# Designing a minibinder against a Cloacibacillus DUF6917 protein

The target is a DUF6917 domain-containing protein from Cloacibacillus.

Target sequence: MILKFNRDIFYAKRDAEGEVIVVLDGKRDDRRLKIETHYARSLKKYDIHEVIVTDESDVELGGEVNKIGYICFFEVSQGGHIILGDGLYIAGDLIGRVVGFDDIHMPNHMNIIVQSQDRRSAKERGIMLGDKVSIGFIRGNS

Starting binder sequence: MTPLEAVLEFVAGGYSVQVSVRDGRLRIIAQRRDPDSDRFLHHYFVFEGDRLIRAKELETDAGF

The predicted pose of the binder on its target:
Amino acid sequence: MILKFNRDIFYAKRDAEGEVIVVLDGKRDDRRLKIETHYARSLKKYDIHEVIVTDESDVELGGEVNKIGYICFFEVSQGGHIILGDGLYIAGDLIGRVVGFDDIHMPNHMNIIVQSQDRRSAKERGIMLGDKVSIGFIRGNS
Amino acid sequence: MTPLEAVLEFVAGGYSVQVSVRDGRLRIIAQRRDPDSDRFLHHYFVFEGDRLIRAKELETDAGF
């Protein structure tokens, strides 16, 4: 049974913030990206992490993701906690909801996997170096 | 090594290089496809003046 986050147990969660340091391009349909079983991670200032978007709708912890688009590397400027269901925003635009993490490159960096129907790469989206990254509760309807 | 020397070394080595300035610090991203794989290696350098204060290698199968 996949654990479902209940946001009501997080009263004082601080958003993580960073900036884009590499704008990526490209897509894969066969990535075989393994989703770790962790549903929360702590980010520290100066950590560098990769963002990958998937348009697959059935992403589960411990599962596999194949259809992806590459977004960016970002450097953390404000540490915080990120949880499944958080929104990942770049330059104020929602890129997707956090659905999991891939640790294949740890301790160098982790892959933060977000889900969106829009699988375009960061280059296709017009994302630029220095754009602000924010990860936290989705604004408006959450 | 100065920021100009770093950029020239990367370009001479066949890297594509992006440079930006933020908060008074110079940031250099150098990218090259690994000739032995389908992966890209990124070098991330941050300078404060002529002093290299941060350096990291980042690997992914995508480039910029």

All structures here are computer models, and every effect on binding is predicted from them rather than measured.

## Trial 1: R22H, I29K and E59D

Binder I29 rests against target V22, while binder R22 and E59 only graze the target. What follows from R22H, I29K and E59D?

Predicted binding is weaker, so the starting design remains the incumbent, the best so far. The variant cannot be placed reliably on the target, leaving its contacts unknown. A charged lysine beside the nonpolar V22 is one possible cost.

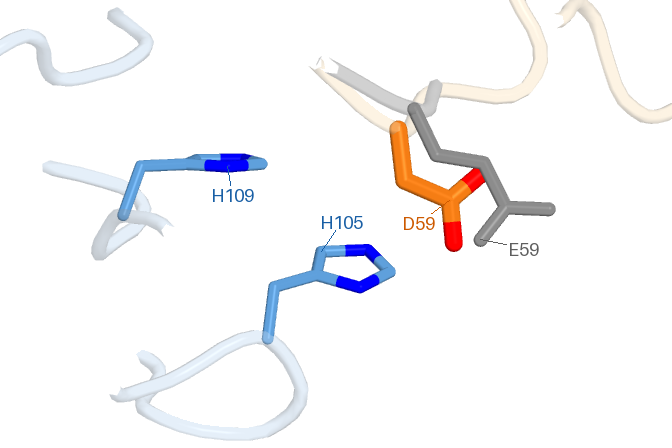
E59D is shown near target H105 and H109, with the old side chain gray, the new one orange and target residues blue. These views use one predicted model apiece and draw its polar contacts as dashes; the text counts only contacts that most of the models share.

## Trial 2: H42D and D61I

Binder H42 lies against target V22, and binder D61 forms salt bridges with target R28 and R31 and a hydrogen bond with Y70. How do H42D and D61I fare?

The variant scores about level with the incumbent and is not kept. I61 trades the salt bridges for packing against both arginines, and its backbone bonds to Y70, while D42 hardly reaches V22. New contacts nearby may offset the losses.

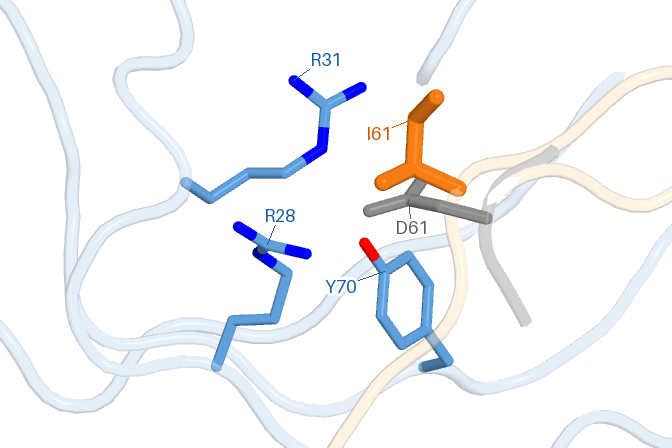
D61I is shown with target R28, R31 and Y70.

## Trial 3: R22L and I29V

Binder R22 brushes target E19 and G130, and binder I29 meets target V22. What do R22L and I29V, both smaller side chains, do?

The pair is expected to enhance affinity and is carried forward. L22 only skims E19, and V29 lightly touches target I21 and V22. These contacts do not explain the gain.

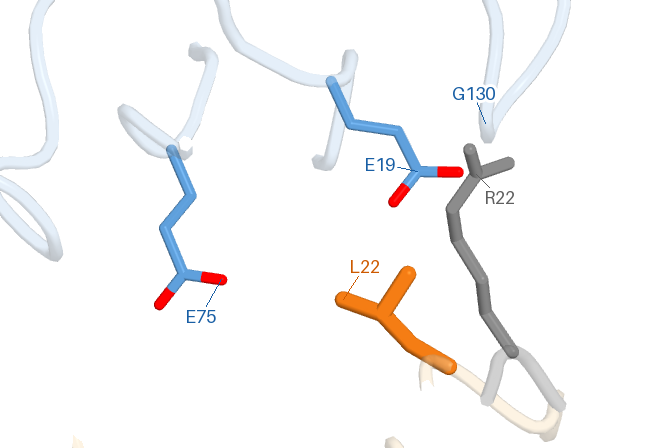
R22L is shown with target E19, E75 and G130.

## Trial 4: Y44L, E57N and T60M

Binder Y44 lies across target I21, I48 and E75, hydrogen bonding to the last. The backbone of binder E57 bonds to target N108, and binder T60 touches target F73. What is the effect of Y44L, E57N and T60M?

This design scores far below the incumbent. L44 keeps only I48 and M60 leaves F73, although N57 preserves the backbone bond. Leucine has neither tyrosine's reach nor its hydrogen bond donor, which probably accounts for part of the drop.

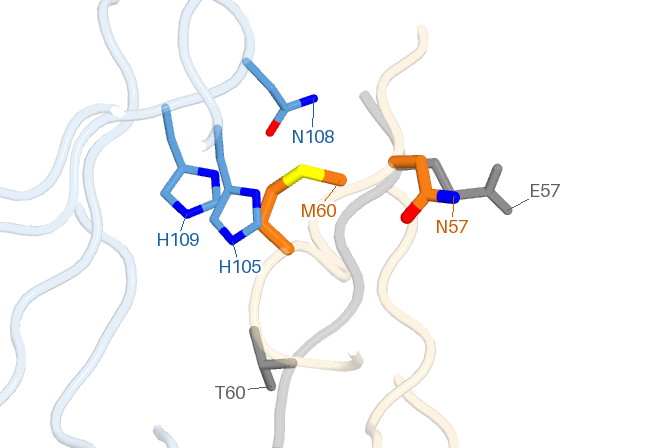
T60M and E57N are shown with target H105, N108 and H109, the old binder overlaid on the new pose.

## Trial 5: R27V and K56Q

In the incumbent, R27 grazes target E19 and I21, while K56 lies along target I48 and N108 and bonds to the N108 backbone. How does the calculation treat R27V and K56Q?

It disfavors them, and both are dropped. V27 has no lasting contact with the target. Q56 keeps the hydrogen bond but loses the packing, suggesting that lysine's hydrocarbon stem is useful as well as its tip.

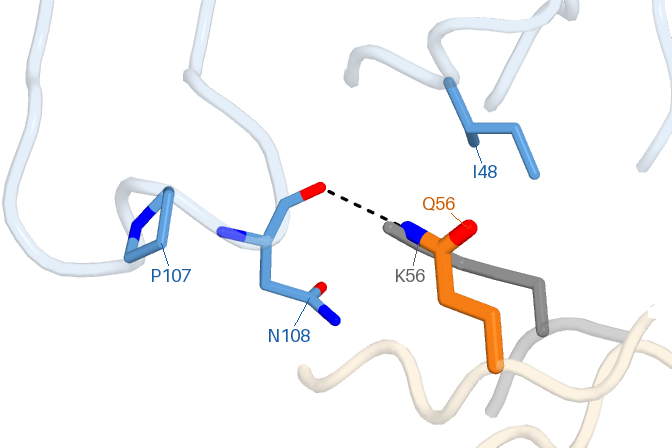
K56Q is shown with target I48, P107 and N108.

## Trial 6: L58F and T60S

On the binder's fourth strand, L58 touches target I48 and F73, and T60 also meets F73. What happens with L58F and T60S?

Predicted binding is stronger, and both replacements enter the incumbent. F58 reaches target I21 and V22 in addition to I48 and F73, while S60 still touches F73. Binder F64 gains contact with V22, though the hydrogen bonds to target N108 disappear. The phenyl ring plausibly covers this hydrophobic patch more fully than leucine, but its effect is not separated from serine's.

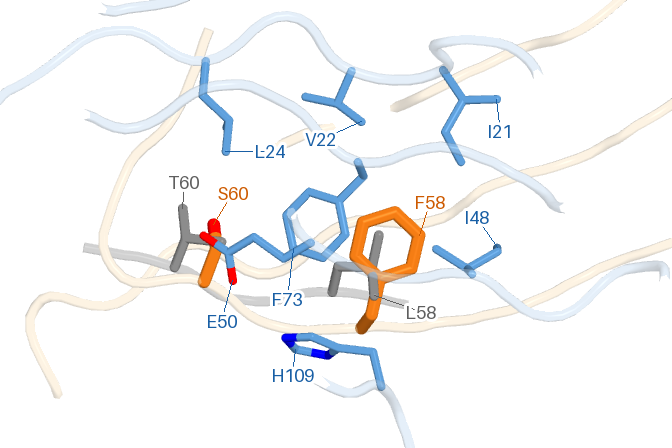
L58F and T60S are shown with target I21, V22, L24, I48, E50, F73 and H109.

## Trial 7: K56Y and F58M

Binder K56 now touches target I48 and bonds to the backbone of target Y46, while binder F58 spans the hydrophobic patch. Where do K56Y and F58M leave the design?

It scores below the incumbent, which stands. Y56 reproduces the lysine's contacts, but M58 gives up target I21 and V22. The flexible methionine seems a poorer match for the patch than a flat ring.

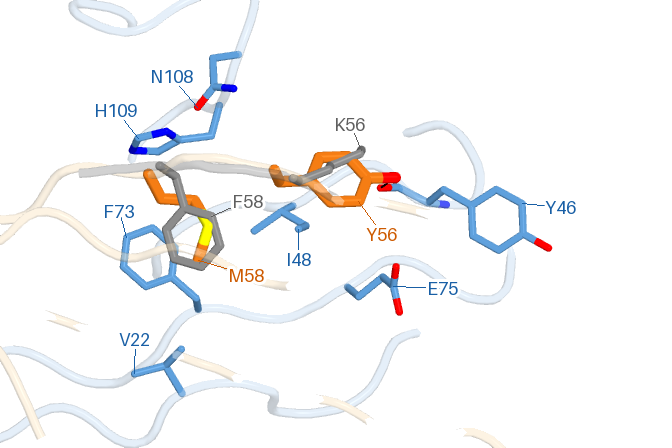
F58M and K56Y are shown with target V22, Y46, I48, F73, E75, N108 and H109.

## Trial 8: L22I, F58V and D61N

Binder L22 leans on target E19, F58 covers the patch, and binder D61 pairs with target R31 and touches Y70. What comes of L22I, F58V and D61N?

The combination is computed to be strongly unfavorable and is discarded. I22 retains E19 and adds target G130, but V58 reaches only target F73, and N61 makes a hydrogen bond to R31 in place of the salt bridge. Lost hydrophobic coverage and lost charge pairing may both contribute.

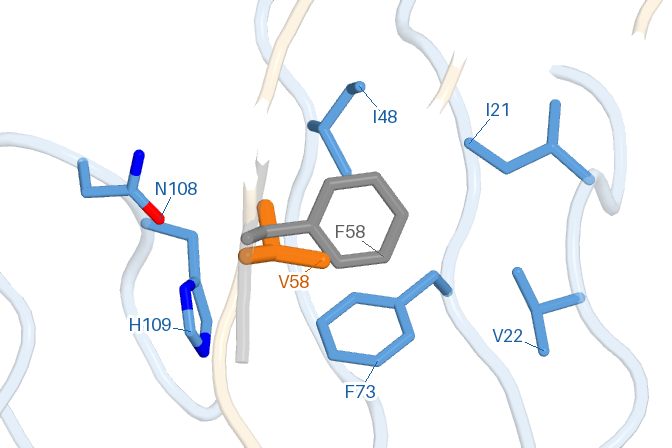
F58V is shown with target I21, V22, I48, F73, N108 and H109.

## Trial 9: R27Y and E59R

In the current model, binder R27 forms a salt bridge with target E75, and binder E59 skims target F73 and H109. How do R27Y and E59R compare?

They are expected to reduce affinity sharply, so neither is kept. Y27 finds no stable partner, and R59 only brushes H109. Losing the salt bridge is a likely cost, though the charge reversal at position 59 could matter too.

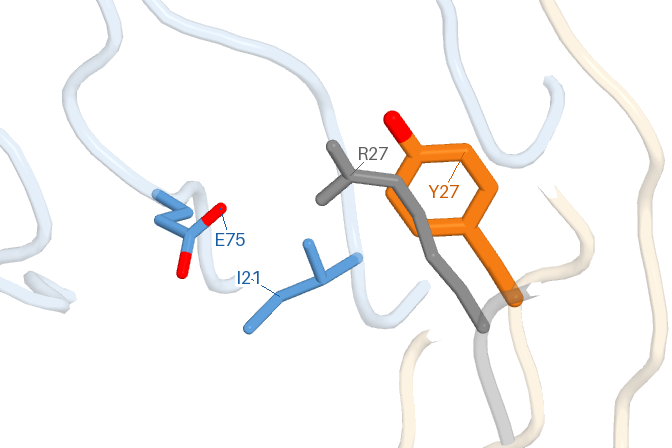
R27Y is shown with target I21 and E75.

## Trial 10: R25E and A55E

Neither R25, on the binder's second strand, nor A55, on its fourth, keeps in contact with the target. What do R25E and A55E bring?

The calculation favors them, and this design becomes the incumbent. Neither glutamate engages the target. Elsewhere, binder K56 and E57 regain hydrogen bonds to target N108, and binder D61 regains its salt bridge with target R28. The benefit appears indirect, perhaps arising from overall charge or a small shift in pose.

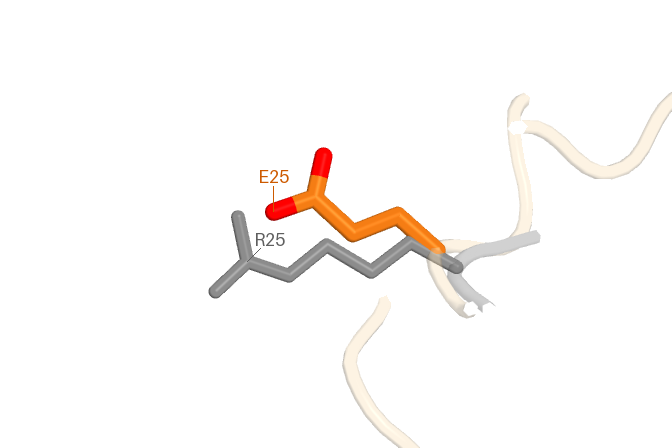
R25E is shown with no target residue near enough to draw.

## Trial 11: L22T, A62W and G63W

Binder L22 contacts target E19. In the binder's tail, A62 sits against target Y70, and G63 shares a backbone hydrogen bond with target D25. What results from L22T, A62W and G63W?

Binding is predicted to weaken, and the incumbent is unchanged. T22 keeps E19, but W62 loses Y70, and W63 merely skims the target around D25 without the backbone bond. Bulky rings may stop the tail from lying close.

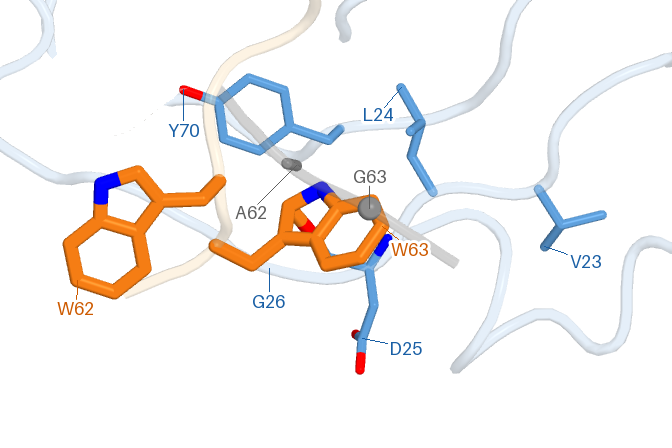
G63W and A62W are shown with target V23, L24, D25, G26 and Y70, the old binder overlaid on the new pose.

## Trial 12: H42F, Y44W and F64M

Binder H42 and F64 both touch target V22, while binder Y44 meets target I21, I48 and E75. How does the design respond to H42F, Y44W and F64M?

It scores above the incumbent and takes its place. F42 adds target F73, M64 keeps V22, and W44 retains tyrosine's contacts, including the hydrogen bond to E75. Binder S60 also gains a hydrogen bond to target E50. Wider nonpolar coverage by F42 is a plausible reason, though no replacement is tested alone.

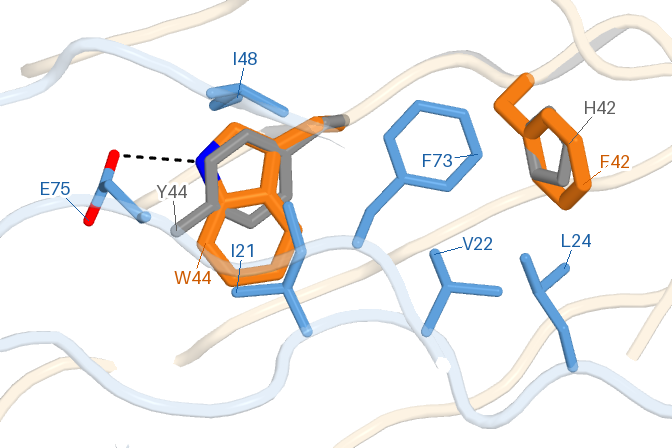
Y44W and H42F are shown with target I21, V22, L24, I48, F73 and E75.

## Trial 13: S20N and W44Y

Binder S20 just reaches target L129, and binder W44 covers target I21, I48 and E75. What is the result of S20N with W44Y, a return to tyrosine?

Predicted binding is essentially unchanged, so the incumbent stays. N20 sits more closely against L129, and Y44 has the same partners as tryptophan. Both aromatic side chains can donate a hydrogen bond to E75, which may make them interchangeable here.

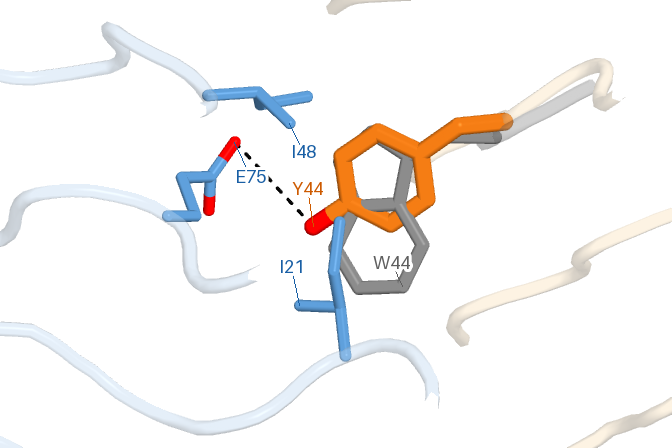
W44Y is shown with target I21, I48 and E75.

## Trial 14: L22I and F58W

Binder L22 rests on target E19, and binder F58 on target I21, V22, I48 and F73. What do L22I and F58W do?

Predicted binding is much weaker, and both are rejected. I22 shifts from E19 to target G130. W58 picks up target H109 but loses I21 and V22, while binder F42 and S60 part from target F73 and E50, respectively. The larger indole may fit the patch poorly and displace its neighbors.

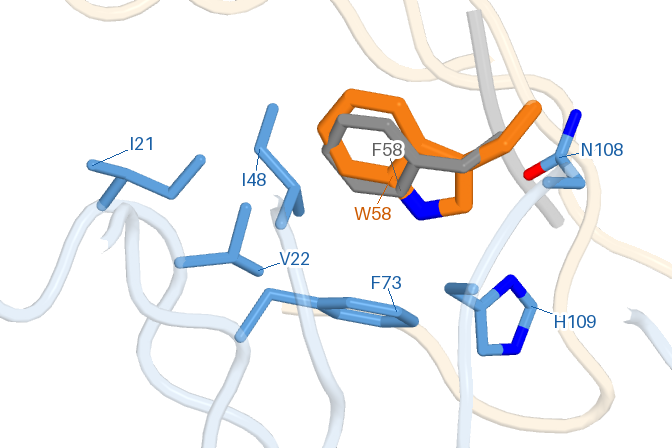
F58W is shown with target I21, V22, I48, F73, N108 and H109.

## Trial 15: D23N, H43N and W44Y

Binder D23 and H43 have no regular target partners, whereas W44 meets target I21, I48 and E75. How do D23N, H43N and W44Y score together?

They are computed to be roughly neutral and are not adopted. Neither asparagine engages the target, and Y44 again preserves the packing and the hydrogen bond. This supports the inference that either ring suits position 44.

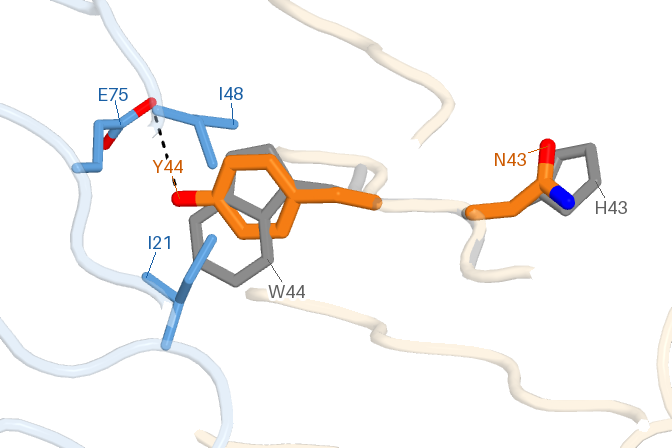
W44Y and H43N are shown with target I21, I48 and E75.

## Trial 16: L22R and R54W

Binder L22 touches target E19, while binder R54 lies against target Y46 and forms a salt bridge with E75. What follows from L22R and R54W?

The calculation strongly disfavors the pair, and the incumbent holds. R22 gains a salt bridge with E19 and a hydrogen bond to the backbone of target G130. W54 keeps Y46 but loses the E75 salt bridge, a likely cost. R22 may also contribute despite its new bonds, since its removal was part of the favorable trial 3.

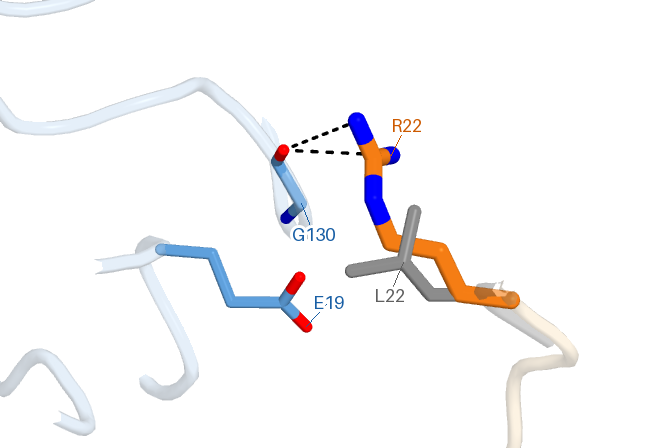
L22R is shown with target E19 and G130.

## Trial 17: R39K and K56R

Binder R39 hydrogen bonds to target H105, and binder K56 touches target I48 and N108. What happens when R39K and K56R exchange one basic residue for the other?

The variant scores about the same as the incumbent and is set aside. K39 loses H105, while R56 keeps I48 and the bond to the N108 backbone. The H105 bond may be dispensable, or offset by a new contact between binder E59 and that histidine.

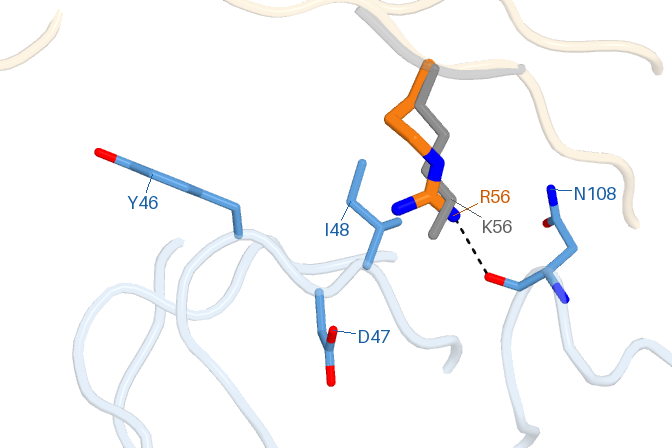
K56R is shown with target Y46, D47, I48 and N108.

## The resulting design

The best design overall comes from trial 12 and carries R22L, R25E, I29V, H42F, Y44W, A55E, L58F, T60S and F64M. It scores far above the start, and its interface is predicted with confidence.

Final binder sequence: MTPLEAVLEFVAGGYSVQVSVLDGELRIVAQRRDPDSDRFLFHWFVFEGDRLIREKEFESDAGM

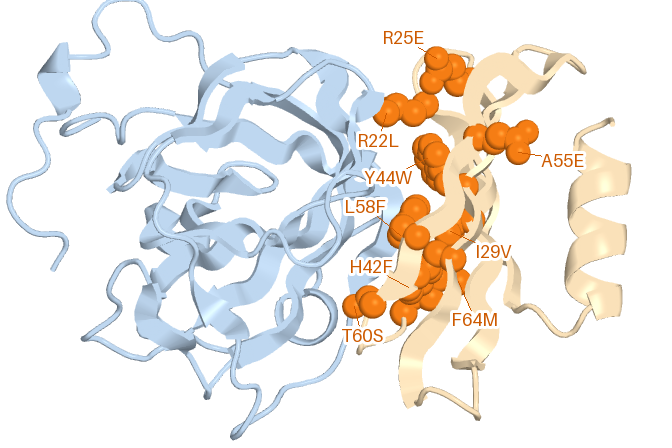
The whole final complex is shown with the target pale blue, the binder pale orange and side chains that differ from the start as orange spheres.

## What this target wants from a binder

The predictions favor aromatic coverage of the target's hydrophobic patch at I21, V22, I48 and F73, although each preference is inferred from grouped replacements. Phenylalanine appears to fit binder position 58 best, as designs with leucine, methionine, valine or tryptophan there miss I21 and V22 from that position and score lower. Phenylalanine at 42 extends the coverage. At 44, the models favor a ring with a hydrogen bond donor for target E75, either tyrosine or tryptophan, over leucine.

Around this core, the favored designs keep binder R27 and R54 paired with target E75, a long basic side chain at 56 beside target I48 and N108, and a small hydroxyl residue at 60 near target E50 and F73. In the binder's tail, D61 pairs with target R31, though isoleucine appears tolerated there, and small residues at 62 and 63 lie close to target Y70 and D25.

The calculations argue against trading either E75 salt bridge for an aromatic ring, crowding the tail with tryptophans, or making position 58 smaller or larger than phenylalanine.